# Shaping a nanobody against ribosomal protein bS18

The target is the bacterial small ribosomal subunit protein bS18.

Target sequence: MAGRKGGRGKRRKVCYFTANNITHIDYKDVDLLKKFISERGKILPRRVTGTSAKYQRKLTVAIKRARQMALLPYVADE

Starting nanobody, numbered sequentially along the chain: QVQLQESGGGLVQAGGSLRLSCAAAGRLFSDSSMGWFRQAPGKEREFVGTMRWGSGTTYYADSVKGRFIISRDNAKNTVYLQMNSLKPEDTAVYYCAAVQFDSSYGRWEQYWGQGTQVTVSS

A model of the two together, with the target as the first chain:
């Protein structure tokens, strides 16, 4: 029933990358990337953040690269 | 919540210049963005350009690269669109937009102004 929800357009969940015409996701952009991981460091699913499927894949690559470069944490689990 | 108000639209001859302004009321964060979309009659709204609020990093549509420049005035909470070398195909209603993270819902949301008309004559 997409039409009913579309009628409440005061504000709208969006893909950050699509809305800003961002095609390359910089793994060094730690402040941005932090918004896409949980408090425990897990990559948040696209249904939560609104990220498109295309950019979720690129985002995952960028986050994993940032972890390898010690810019972002790995999942905090014991 | 962010409230946006555009100004500066008008009629200009091809090859001319025009500067649009968009003042934001409300809180902006470093990872927020402000920018511009446009909609010509009978066409879908299209991306023009955006600026990351904290860093000032800009992104532009290919059709306007090199002709349009986004800048800001932090003290006035305002973003500008300097439009140079205007063409008739730049004729449209120009909308200011902001993208901001809503920490309560964990998602990015987009806010819109009311639009300002730009008409470029031959």
């Amino acid at each position: 029933m997409a039409g009913r929800k579309g009628g409440r357009g005061k504000r709208r969940k969006v893909c950050y990358f699509t809305a800003n015409n961002i095609t390359h996701i910089d793994y060094k952009d730690v402040d941005l990337l932090k918004k896409f991981i949980s408090e425990r460091g897990k990559i948040l699913p696209r249904r939560v953040t609104g990220t498109s499927a295309k950019y979720q894949r690129k985002l995952t690559v960028a986050i994993k690269r940032a972890r390898q470069m010690a810019l972002l944490p790995y999942v905090a689990d014991e | 919540q962010v409230q946006l108000q555009e100004s500066g639209g008008g009629l200009v001859q091809a090859g001319g210049s025009l500067r649009l302004s968009c003042a934001a009321a409300g809180r902006l964060f470093s990872d927020s963005s402000m920018g511009w979309f446009r909609q010509a009659p009978g066409k879908e709204r299209e991306f023009v350009g955006t600026m990351r609020w904290g860093s000032g990093t800009t992104y532009y549509a290919d059709s306007v690269k090199g002709r349009f420049i986004i800048s800001r005035d932090n003290a006035k909470n305002t973003v500008y669109l300097q439009m140079n070398s205007l063409k008739p195909e730049d004729t449209a209603v120009y909308y200011c937009a902001a993208v901001q993270f809503d920490s309560s819902y964990g998602r990015w949301e987009q806010y819109w102004g009311q639009g300002t008309q730009v008409t470029v004559s031959s």

All structures and binding effects here are computed predictions, not measurements, and they could be mistaken.

## Contacts across the three CDRs

The first step makes two changes to the binder, S33->D in CDR1 and D102->G in CDR3. S33 hydrogen-bonds to the target's N20, and D102 forms a salt bridge with the target's R11. How would you rate the pair's effect on binding?

Very harmful, by prediction, so the starting design remains the current lead. The variant cannot be placed on the target with confidence. Glycine cannot make a salt bridge, and aspartate replaces a neutral hydroxyl with a charge, so either could be responsible.

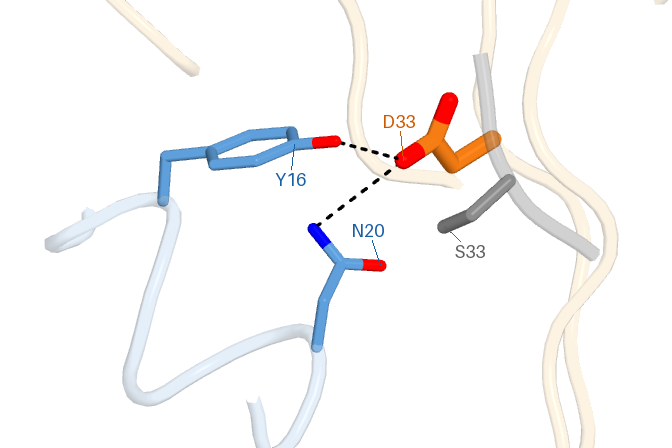
S33->D near the target's Y16 and N20, with the old side chain gray, the new one orange and target residues blue. Each close-up shows one of several predicted models, with close polar atoms joined by dashes; some don't hold up in repeat predictions, and the text doesn't count them.

The binder's R107, in CDR3, rests against the target's K13 and T49. Is binding preserved, improved or reduced after R107->L?

Predicted binding is greatly reduced, and the change is dropped. No reliable binding arrangement emerges. Leucine is shorter and lacks arginine's flat, polar tip, which this spot may need.

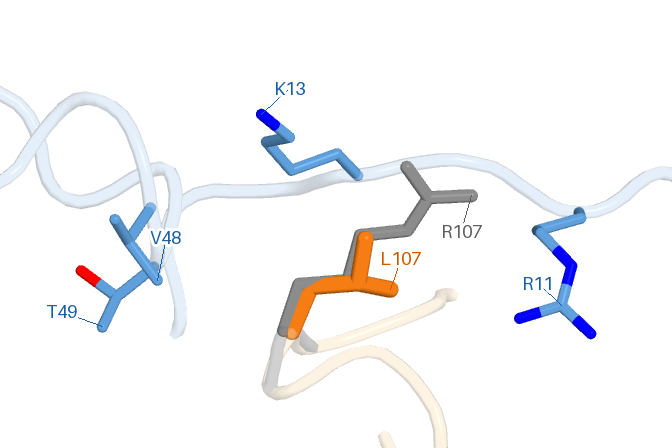
R107->L with the target's R11, K13, V48 and T49.

In CDR1, the binder's D31 makes a backbone hydrogen bond to the target's Y16 and a salt bridge with its K35. In CDR2, Y59 lies against the target's I22. Could you say whether D31->I together with Y59->F is likely to hurt the interaction?

Yes, the pair is expected to hurt it and is set aside. The variant's position on the target is uncertain. Losing the charge that pairs with K35 is a plausible cause, but the lost tyrosine hydroxyl cannot be ruled out.

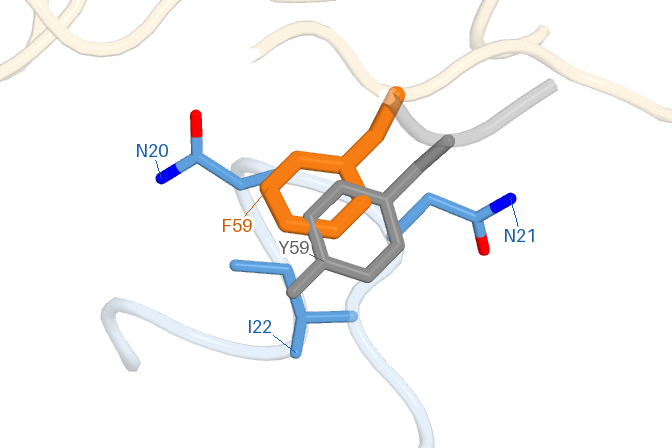
Y59->F with the target's N20, N21 and I22.

Now the binder's S33, the hydrogen-bond partner of the target's N20, changes alone. For binding, would you keep or toss S33->N?

Either, since predicted binding is about the same, and the current lead retains serine. N33 hydrogen-bonds to the target's Y16 instead and touches both Y16 and N20, while the binder's V99 also reaches N20. One small, neutral, polar side chain seems able to stand in for another.

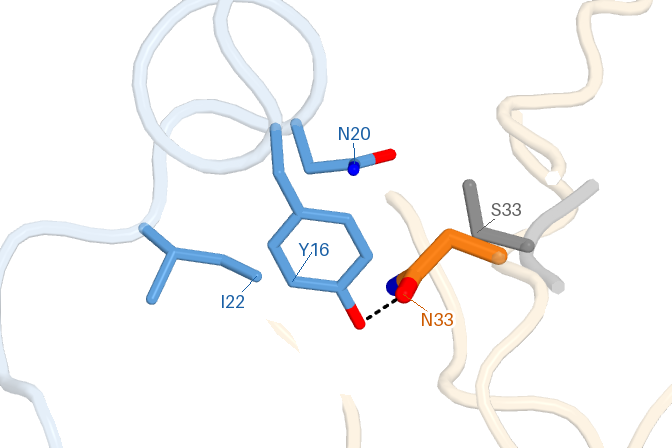
S33->N with the target's Y16, N20 and I22.

## CDR3 against the target's helices and strand

The binder's W108 nestles against the target's Y16, L32, K35 and F36, all in helices, and makes a backbone-to-backbone hydrogen bond with V14. Is it true or false that the W108->R variant and the current lead bind about equally?

False: the variant is predicted to bind far worse and is discarded. It has no dependable modelled position. Arginine probably cannot replace a broad ring on this largely hydrophobic patch, and it would bring positive charge near K35.

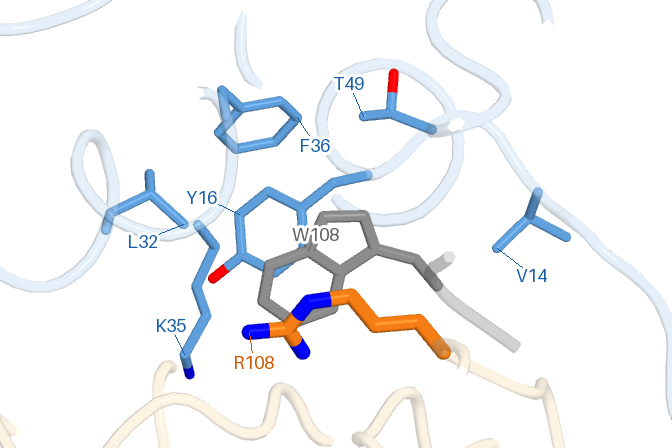
W108->R, with the variant laid onto the earlier design's pose, beside the target's V14, Y16, L32, K35, F36 and T49.

The next step, W108->L, offers that same patch a nonpolar side chain in place of the tryptophan. How would you rate it?

Most likely very harmful, so tryptophan stays. Again the modelling cannot settle where the binder sits. Hydrophobic character alone appears insufficient, which suggests that the ring's size and shape matter.

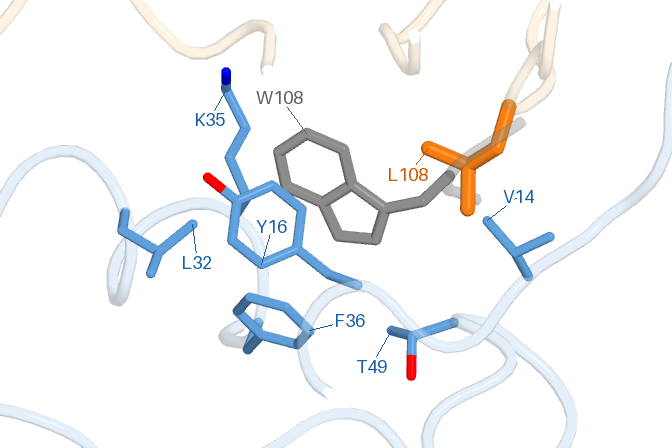
W108->L, with the variant laid onto the earlier design's pose, beside the target's V14, Y16, L32, K35, F36 and T49.

Next door, the binder's E109 leans on the target's R11 and forms a salt bridge with it. Does E109->H preserve, improve or reduce binding?

Binding is predicted to be preserved, and the current lead is unchanged. H109 gives up the salt bridge but lies along the target's strand at R11, R12 and K13. The wider contact may compensate for the lost charge pair.

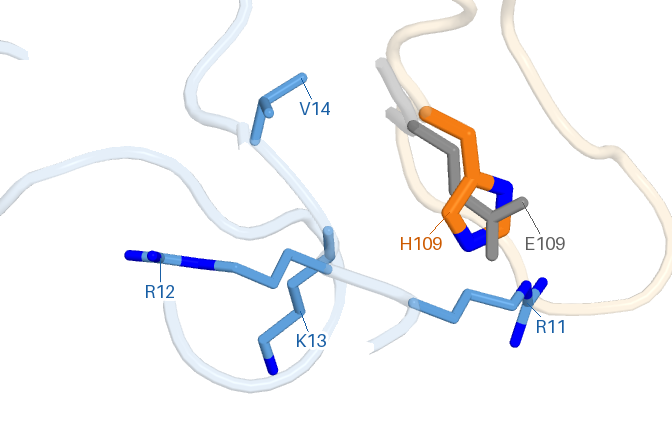
E109->H with the target's R11, R12, K13 and V14.

Earlier in CDR3, the binder's F101 sits against the target's K35. Is F101->H likely to hurt the interaction?

No, it is expected to help, and this variant becomes the current lead. H101 touches the same lysine, so the contacts do not explain the gain. A smaller, more polar ring may simply be a better neighbor for a charged side chain.

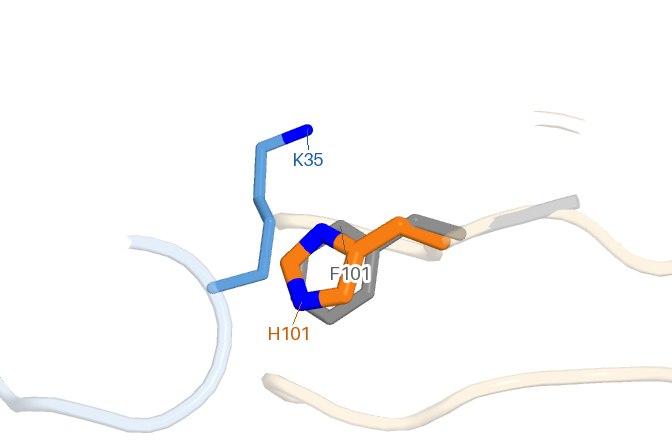
F101->H with the target's K35.

In the current lead, the binder's R107 still touches the target's K13 and T49, and it lies close to the like charge of R11. Would you keep or toss R107->K?

Toss it, because predicted binding worsens sharply. K107 holds on to K13 but loses T49. With both lysine and leucine faring badly, the position seems to need arginine's reach and shape, beyond mere positive charge.

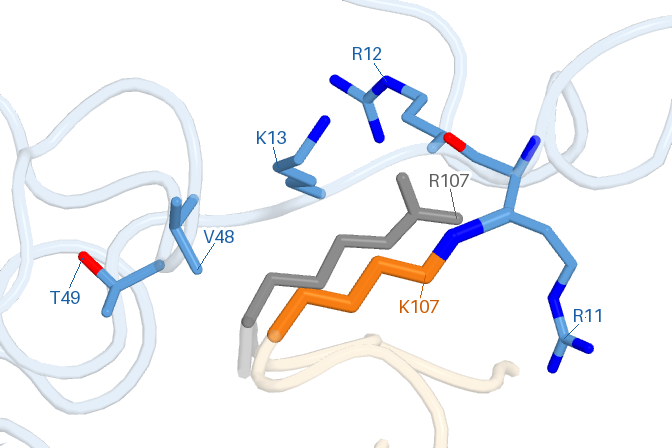
R107->K with the target's R11, R12, K13, V48 and T49.

The following step pairs R107->K with Y111->M. The binder's R107 meets the target's K13 and T49, while Y111 rests on R11. True or false: this variant and the current lead bind about equally?

False; its computed binding is far worse, and neither change is retained. K107 touches K13 and stays near R11, but T49 is lost again. M111 makes no lasting contact, though the binder's D31 now presses against the target's K35. The lysine alone already causes a large drop, so the methionine's share is unclear.

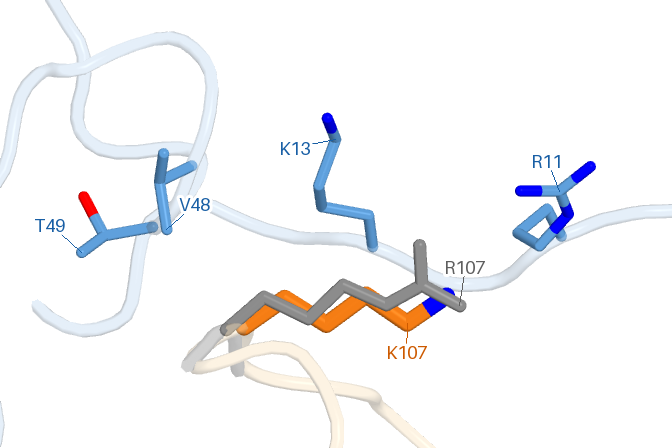
R107->K with the target's R11, K13, V48 and T49.

## Polar contacts from CDR1 and CDR2

The binder's R52, in CDR2, forms a salt bridge with D29 in a target loop. What rating would you give R52->S?

Very harmful, according to the prediction, so arginine remains. S52 has no steady partner on the target. The binder's D31 also loses its backbone hydrogen bond to Y16, while gaining side contact with K35. The long, charged arginine probably helps hold the neighboring CDR1 in place as well as pairing with D29.

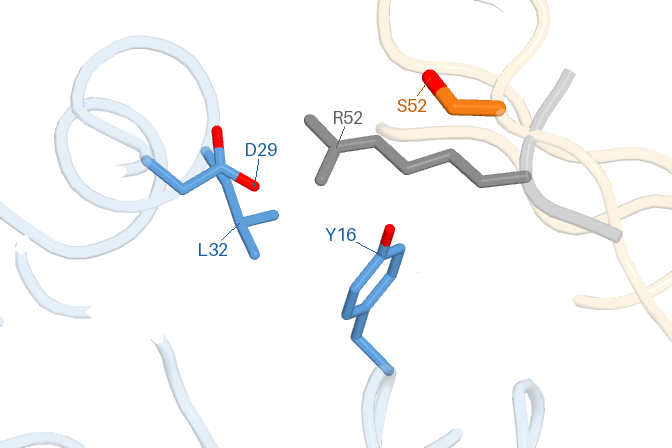
R52->S with the target's Y16, D29 and L32.

Return to the binder's S33 and its hydrogen bond with the target's N20. Is binding preserved, improved or reduced by S33->P?

It is predicted to fall steeply, and the change is rejected. No trustworthy placement is found. Unlike serine or asparagine, proline has no side-chain group for hydrogen bonding, and its rigid ring may distort CDR1.

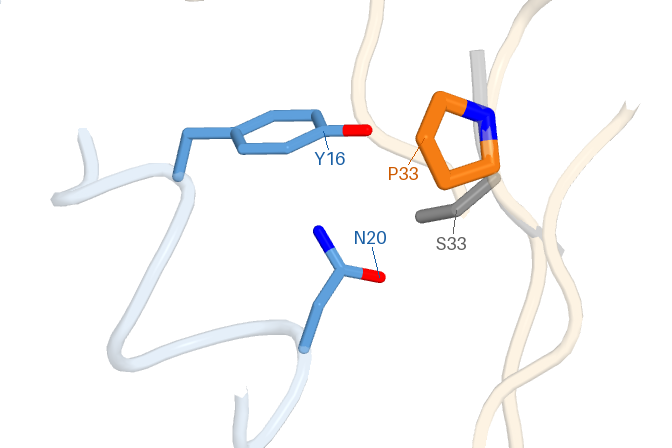
S33->P, with the variant laid onto the earlier design's pose, beside the target's Y16 and N20.

## CDR2 and CDR3 together

This step combines R52->I and W108->N. The binder's R52 pairs with the target's D29, while W108 covers Y16, L32, K35 and F36 and bonds to the backbone of V14. Would you expect these changes to hurt?

Yes, the predicted damage is large, and the current lead stands. The variant has no convincing fit to the target. Other replacements at each position fare badly alone, so both changes may contribute.

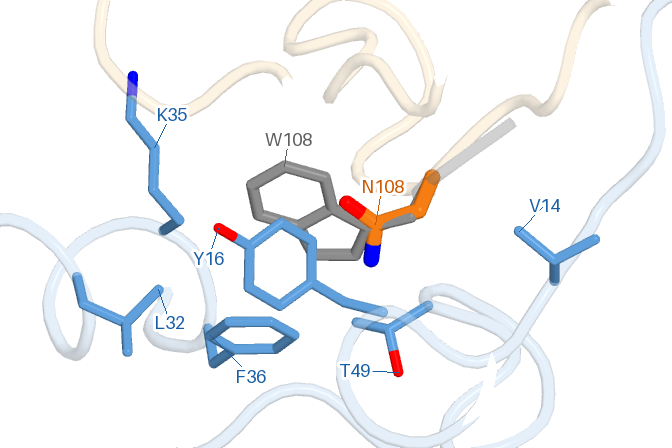
W108->N with the target's V14, Y16, L32, K35, F36 and T49.

## Either side of the CDR3 tryptophan

The binder's G106 only grazes the target's V48 and T49. Should G106->R be kept or tossed?

Keep it: modelled binding improves, and the variant becomes the current lead. R106 forms a salt bridge with the target's E39 and lies against L44. A long side chain apparently reaches surface that glycine leaves unused.

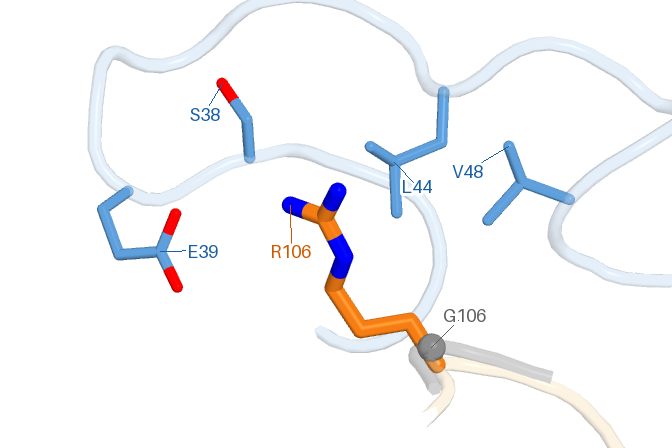
G106->R with the target's S38, E39, L44 and V48.

Next come R106->K and E109->I together. The binder's R106 contacts the target's E39 and L44, and in the current lead E109 touches R11 without a salt bridge. Is it true that this variant and the current lead bind about equally?

No, the variant is predicted to bind better, and both changes enter the current lead. K106 retains L44 but loses the salt bridge to E39, while I109 stretches along R11, R12 and K13. Isoleucine suits extended backbones and could lie well against the nonpolar stems of those side chains. Neither change is tested alone, however, so neither can claim the gain.

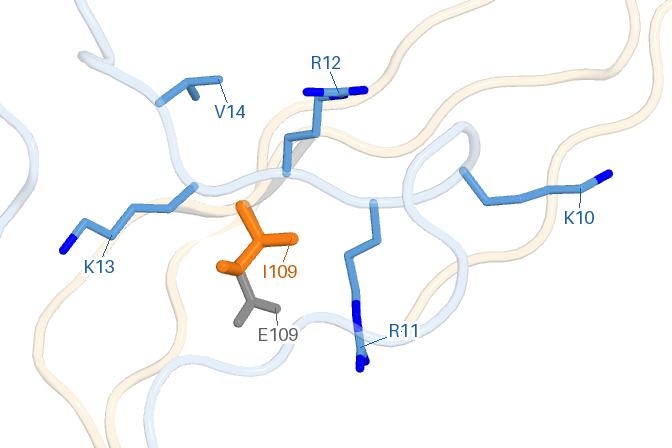
E109->I with the target's K10, R11, R12, K13 and V14.

The binder's I109 now lies along the target's R11, R12 and K13. How would you rate I109->Y?

Very harmful, in the prediction, so isoleucine stays. The binder adopts a different pose, in which Y109 has no stable contact with the target. Glutamate, histidine and isoleucine are all accommodated here, so tyrosine may be too bulky.

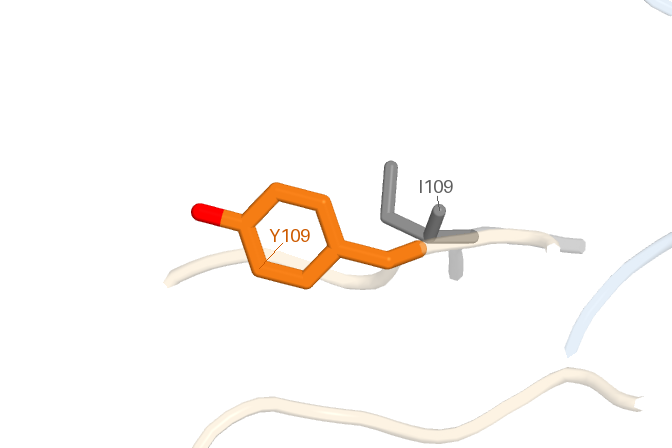
I109->Y, with the old binder laid onto the new pose and no target residue close enough to be drawn.

## The resulting interface

The best design overall carries F101->H, G106->K and E109->I. It is predicted to bind far better than the starting nanobody, and its interface is modelled with confidence.

Final sequence: QVQLQESGGGLVQAGGSLRLSCAAAGRLFSDSSMGWFRQAPGKEREFVGTMRWGSGTTYYADSVKGRFIISRDNAKNTVYLQMNSLKPEDTAVYYCAAVQHDSSYKRWIQYWGQGTQVTVSS

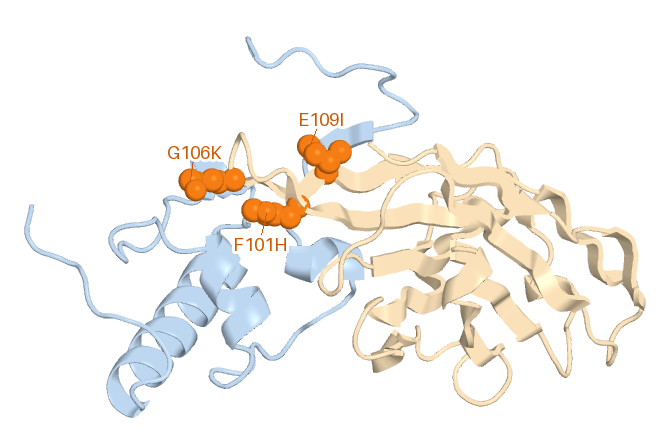
The whole final complex, with the target pale blue, the binder pale orange and the side chains that differ from the start as orange spheres.

The predictions favor a binder built around W108, whose broad ring covers the target's Y16, L32, K35 and F36. Backbone hydrogen bonds from W108 and Q110 fasten CDR3 to the target's V14 and R12. They also favor arginine at binder position 107, against the target's K13 and T49, and at 52, opposite D29. Position 33 suits a small, neutral hydrogen-bonding residue near the target's N20 and Y16. D31, Y59 and Y111 are sensible to retain, though they are changed only in pairs.

The predicted gains come with histidine at binder position 101 beside the target's K35, a long basic side chain at 106 reaching L44, and, alongside lysine at 106, isoleucine at 109 on the target's strand. The models argue against replacing the tryptophan, shortening R52 or R107 (even to lysine at 107), or putting proline at 33 or tyrosine at 109.